A protein surface that mixes exposed hydrocarbon with charged groups poses a double problem: a binder must cover the oily side chains while leaving each charge either a partner or access to water. The target here, a bacterial DUF3368 domain-containing protein, presents such a site, mostly on helices. Every structure and every effect on binding described below is computed rather than measured in a laboratory.

Target sequence: MKEPAVTDSSCLIVLERVDQLELLPALFHPLLASPTVRDEFSSQPEWLQVQAPSNTALVNVLRLIMGEGEAEAIALAIERQYLLILDDRKARTWAKRLGIRLIGTAGILVRAKRAGLLGAVRPILEDMEVAGFRMSPQLKQEVLRLAGE

Starting minibinder, 71 residues: MTLKEEIRAILLEGREAVRKLARRSKGNPRQMRIARNRMTMVNLLLEIGPDFEPKEDAPSVLRSYLFGDKQ

The predicted pose of the binder on its target:
Amino acid sequence: MKEPAVTDSSCLIVLERVDQLELLPALFHPLLASPTVRDEFSSQPEWLQVQAPSNTALVNVLRLIMGEGEAEAIALAIERQYLLILDDRKARTWAKRLGIRLIGTAGILVRAKRAGLLGAVRPILEDMEVAGFRMSPQLKQEVLRLAGE
Amino acid sequence: MTLKEEIRAILLEGREAVRKLARRSKGNPRQMRIARNRMTMVNLLLEIGPDFEPKEDAPSVLRSYLFGDKQ
């Protein structure tokens, strides 16, 4: 029983870099990406469904204050009423104001451990940091606490 | 009128238009959702205010979103 979700590009990119991309189809179905997010992510796995949002006026307004990929992801999440995978702090603030349920990439690791897909979150978080994923010390500590580590 | 002043004027006009839409949309869930989303966006953009780095197309983009037909 997998929850549907919309993803941003940072989650796809960092999970691929740390060799954990398969967590996504194990946790989410369908998993949607906009064409902009697909283009920022060079791979095209079969389980990733590409869909443009239909509310182009909303995308255009959101694009005034955020990147196009984030704007498209938010518009998709609104029209599908799906969970949104989103890491950018400012974009998350706007998405929350719009009533969107959110999860970050680090939160996906906690969900994966709770589902029995991972034995430990800490080594993956550390690999993510080495790969360039930015995470406050407070977020890292909270993720480890939620994972019982 | 500066671009920032033009944007603010459109947002204030849009806020009034959204209030009218909400009043005439009682009992219509789709129209009420449109009104709530537009009000959220107007308020977000007004709150950003001086930190908003406006693009030349922002006035037309905002009119398209807030008024729907630009007639």

On the binder's second helix, T40 and M41 lie against target L98, L44 and I48 meet target W94, and E47 forms a salt bridge with target R97. A loop leads to the third helix, where binder A58, V61, L62 and Y65 cover a patch running from target A57 to L64. Each step swaps binder residues in the template, the best design so far. Residues belong to the binder unless labelled as the target's.

The first step combines N37H, N43E and F52M, and predicted binding increases. H37 keeps a faint contact with target I78 and now grazes target L98, while E43 brings a negative charge just within reach of target R97. M52 stays on target I65 but gives up the phenylalanine's contact with target L64. No single swap can be credited, and all three enter the template.

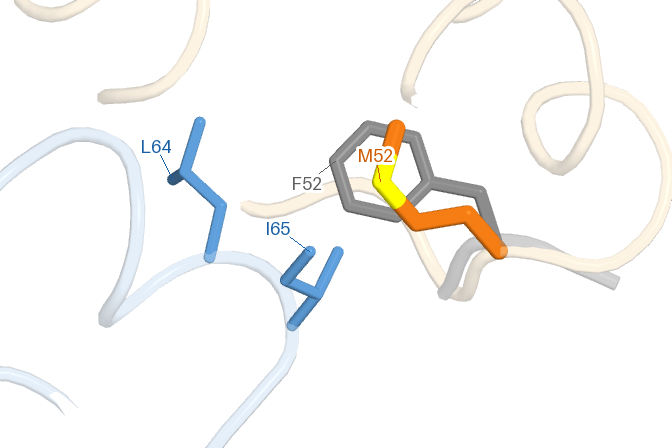
F52M beside target L64 and I65, with the old side chain gray, the new one orange and target residues blue. Each close-up shows one of several predicted models, with close polar atoms joined by dashes; the text follows the consensus of the predictions, so the two can differ.

The outcome of Q31M, K55A and Y65L is a large predicted loss, with no reliable bound arrangement. In the template, Q31 has no lasting contact, K55 hydrogen-bonds to the backbone of target R63, and Y65 covers target A57, L58 and V61. Removing either the lysine or the broad ring could be responsible.

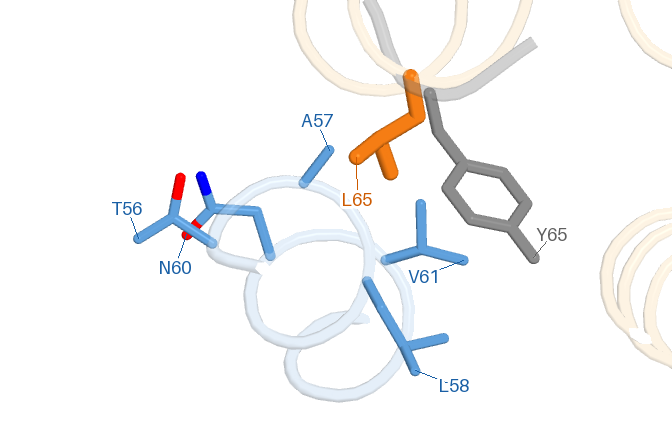
Y65L, with the variant laid onto the earlier design's pose, near target A57, L58 and V61.

With L44V, E47D and K55E, the binder is expected to grip far less well. V44 keeps target W94 but trades target I65 for R97, D47 retains the salt bridge, and E55 loses the lysine's hold on target R63 and L64. Shorter side chains and the reversed charge may both contribute.

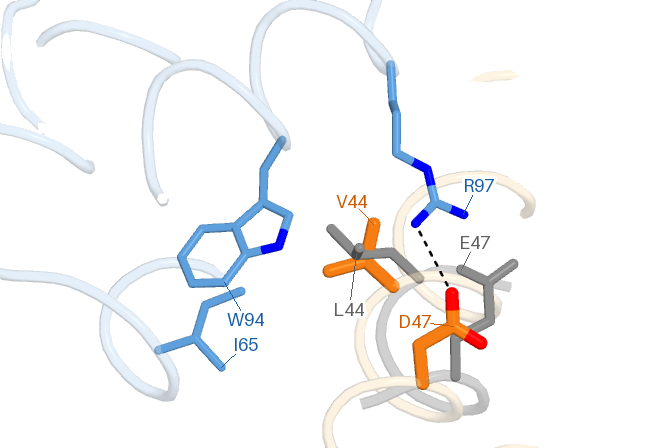
L44V and E47D beside target I65, W94 and R97.

For E47Y, D57E and V61T, the prediction is strongly unfavorable, and the binder cannot be placed with confidence. Tyrosine removes the charge facing target R97, and threonine puts a hydroxyl where valine met target N60, V61 and L64. Both are plausible costs, whereas D57 only grazed target L64.

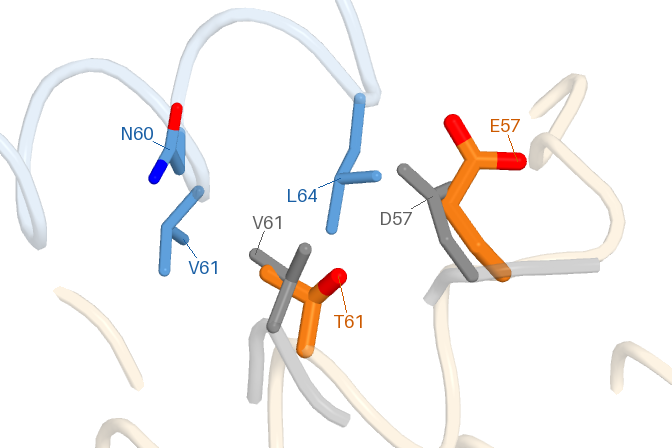
V61T and D57E near target N60, V61 and L64.

Turning to E47D, D57N and Y65V, the computed verdict is strongly unfavorable. No dependable complex emerges, so the new contacts are unknown. The swaps shorten the acid paired with target R97, neutralize a peripheral charge, and leave a small valine to cover target A57, L58 and V61.

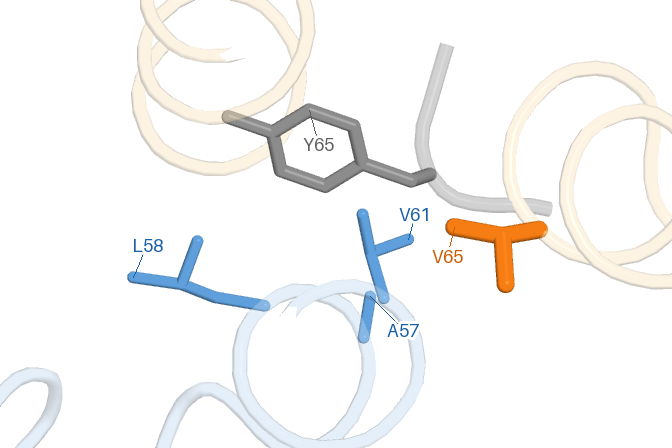
Y65V near target A57, L58 and V61.

After H37A, L44Y and M52Y, predicted affinity is much lower. Y44 still meets target I65 and W94, but A37 loses target I78 and Y52 moves from target I65 to L64. Neighbors shift too: M41 leaves target L98 for I65 and W94, and I48 loses target I65. The bulky rings may be disturbing the surrounding fit.

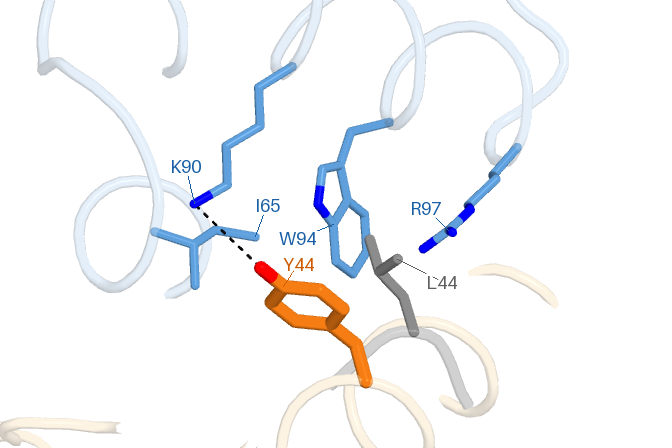
L44Y among target I65, K90, W94 and R97.

E47L alone produces a large decrease in predicted binding and leaves the binder's placement uncertain. Leucine is close to glutamate in size but cannot pair with the positive charge of target R97. This isolated swap suggests that the salt bridge helps anchor the helix.

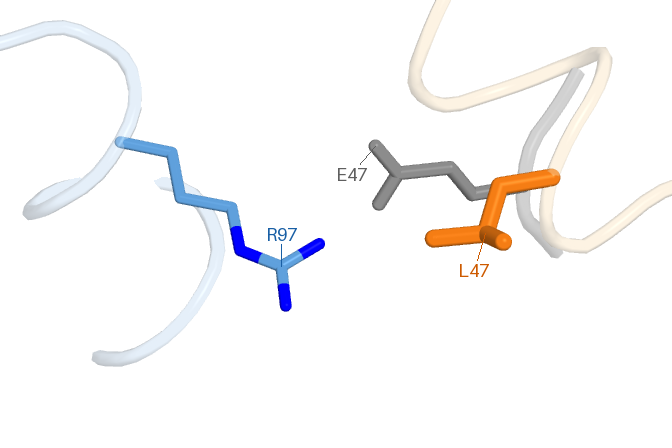
E47L beside target R97.

The modelled outcome of M52I, K55A and Y65L is a large loss, without a trustworthy bound structure. The original residues touched target I65, the target R63 backbone and the patch around target L58, respectively. K55A and Y65L have now fared badly together twice, though their effects remain entangled.

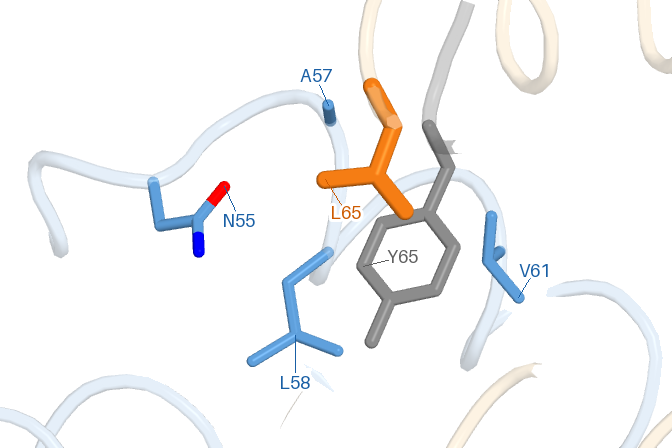
Y65L near target N55, A57, L58 and V61.

With K55Q, the binder is predicted to hold about as well as before, and the template keeps its lysine. Glutamine also hydrogen-bonds to target R63 and rests on target L64, so a positive charge seems unnecessary here.

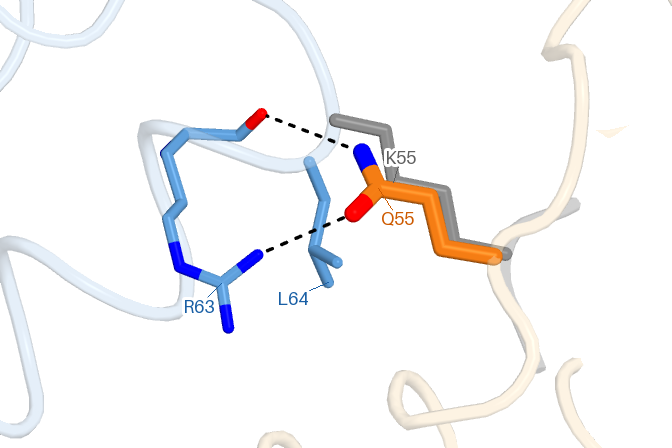
K55Q beside target R63 and L64.

For E43D, E47D and K55L, the computed effect is unfavorable. Both shortened acids keep their contacts with target R97. However, L55 loses target R63 and L64, and binder V61 also parts from target L64, which suggests some loosening around the loop and third helix.

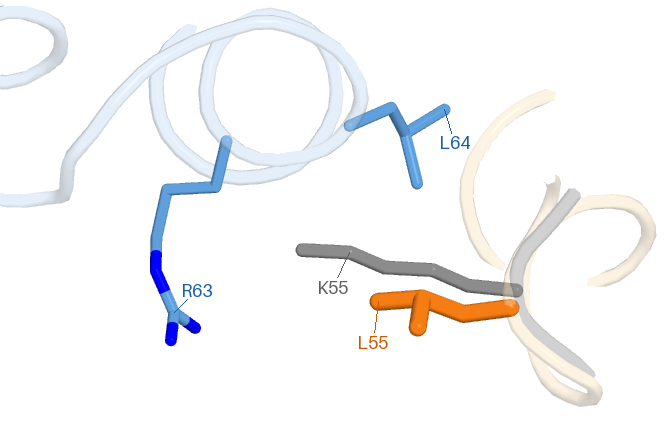
K55L beside target R63 and L64.

Taking E47D by itself, the predicted verdict is unfavorable. The salt bridge to target R97 persists, so the contacts alone do not explain the loss. Aspartate is one methylene shorter and may reach the arginine with poorer geometry. That penalty may also have burdened the earlier combinations containing it.

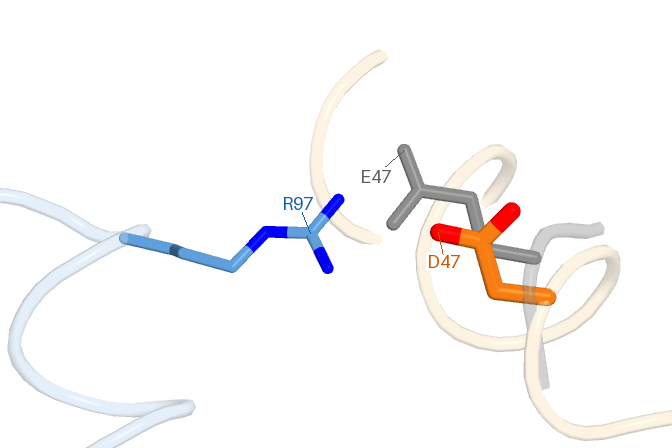
E47D beside target R97.

After E43N, L44E and Y65L, predicted affinity is much lower, and no clear binding position emerges. Glutamate puts a charge where leucine met the nonpolar target I65 and W94, and asparagine removes an acid near target R97. The ring over target A57, L58 and V61 is again missing, so several costs are possible.

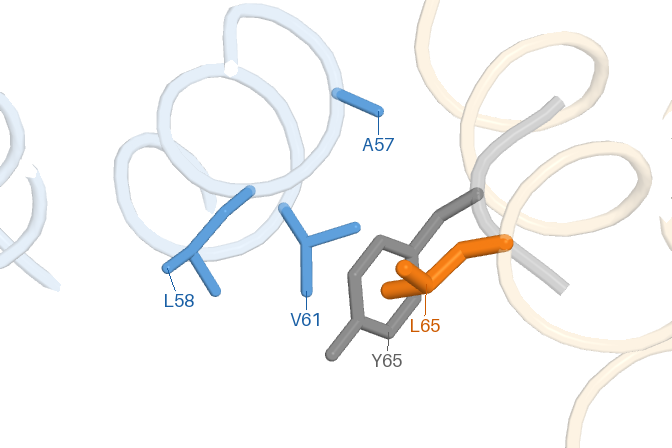
Y65L near target A57, L58 and V61.

L44I increases predicted binding, and the swap joins the template. Isoleucine stays on target W94 and exchanges target I65 for R97, while K55 loses its hydrogen bond to target R63. Valine had the same partners in a much poorer variant, so that exchange is not a sufficient explanation. Isoleucine's extra carbon may fill the space better, or valine may have been let down by its accompanying swaps.

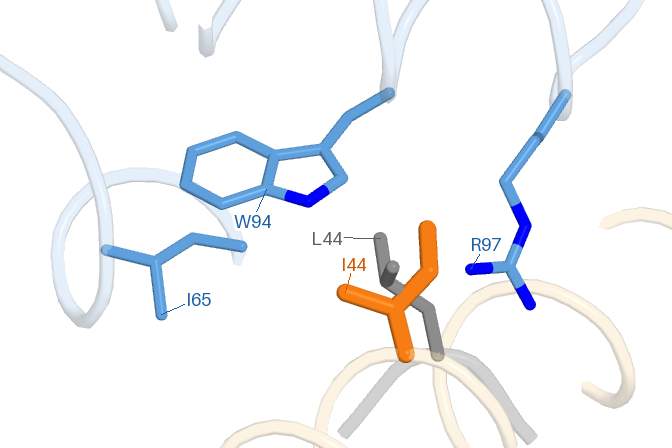
L44I among target I65, W94 and R97.

A58V, V61M and Y65F bring essentially no change in predicted binding and are not kept. V58 still meets target L64, and F65 covers the same patch as tyrosine, suggesting that the ring matters more than its hydroxyl. M61 retains only target N60, while L45 loses target I65 and L62 loses target L64. Gains and losses could be cancelling.

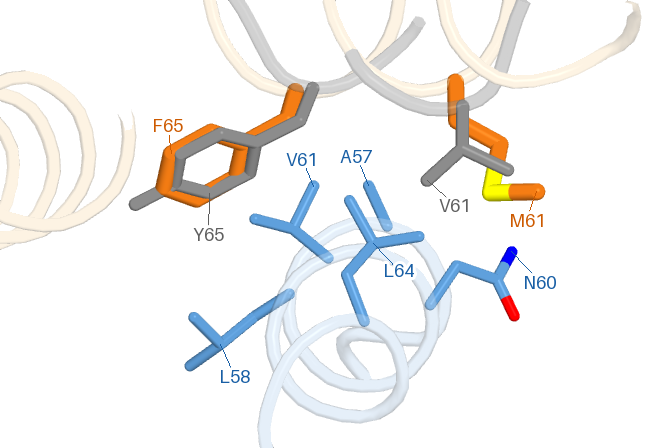
Y65F and V61M near target A57, L58, N60, V61 and L64.

With G49L, V61I and K70E, the binder is expected to grip better, and all three swaps enter the template. I61 keeps valine's partners, target N60, V61 and L64, and its added carbon may cover them more fully, although L45 loses target I65. Neither position 49 nor 70 has a lasting contact before or after, but they could act through helix stability or overall charge. The gain belongs to the set.

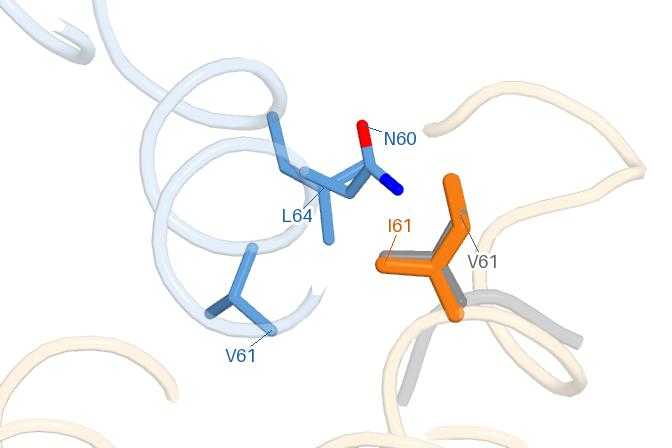
V61I beside target N60, V61 and L64.

For I61L, the computed call is neutral, and isoleucine stays. Leucine, an isomer with different branching, keeps target N60 but loses target V61 and L64. The contacts do not explain why this costs so little.

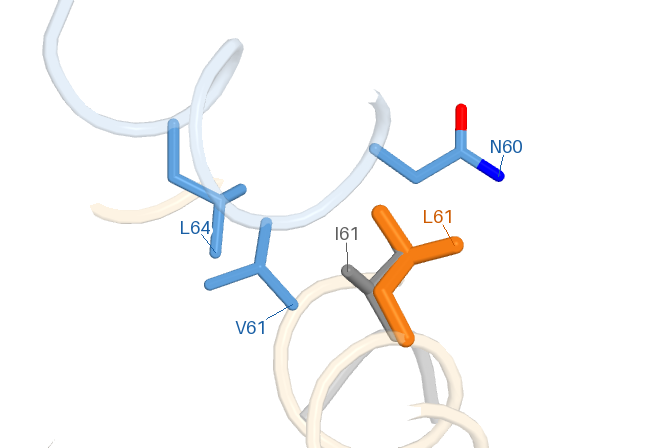
I61L beside target N60, V61 and L64.

The best design carries N37H, N43E, L44I, G49L, F52M, V61I and K70E. It is predicted to bind far better than the start, with a confidently modelled interface.

Final sequence: MTLKEEIRAILLEGREAVRKLARRSKGNPRQMRIARHRMTMVEILLEILPDMEPKEDAPSILRSYLFGDEQ

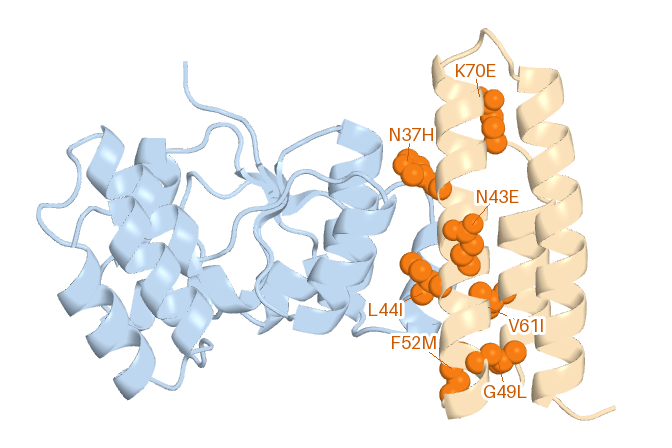
The final complex, with the target pale blue, the binder pale orange and side chains that differ from the start as orange spheres.

The predictions favor two helices of largely nonpolar contact, secured by one salt bridge. On the second helix, position 47 needs both the charge and the length of glutamate to face target R97. Isoleucine at 44 suits target W94 and R97, flanked by T40 and M41 on target L98 and by I48 on target I65. In the final design, H37 rests against target I78 and L98 and hydrogen-bonds to the latter's backbone.

On the third helix, the predictions favor an aromatic ring at 65 over target A57, L58 and V61, and a medium nonpolar side chain such as isoleucine or leucine at 61, with A58 and L62 covering target L64. In the loop, lysine and glutamine serve about equally at 55. The clearest thing to avoid is shortening or neutralizing E47. Leucine or valine at 65, a charge or bulky ring at 44, threonine at 61, and alanine, leucine or glutamate at 55 also look risky, though each was tried only alongside other swaps.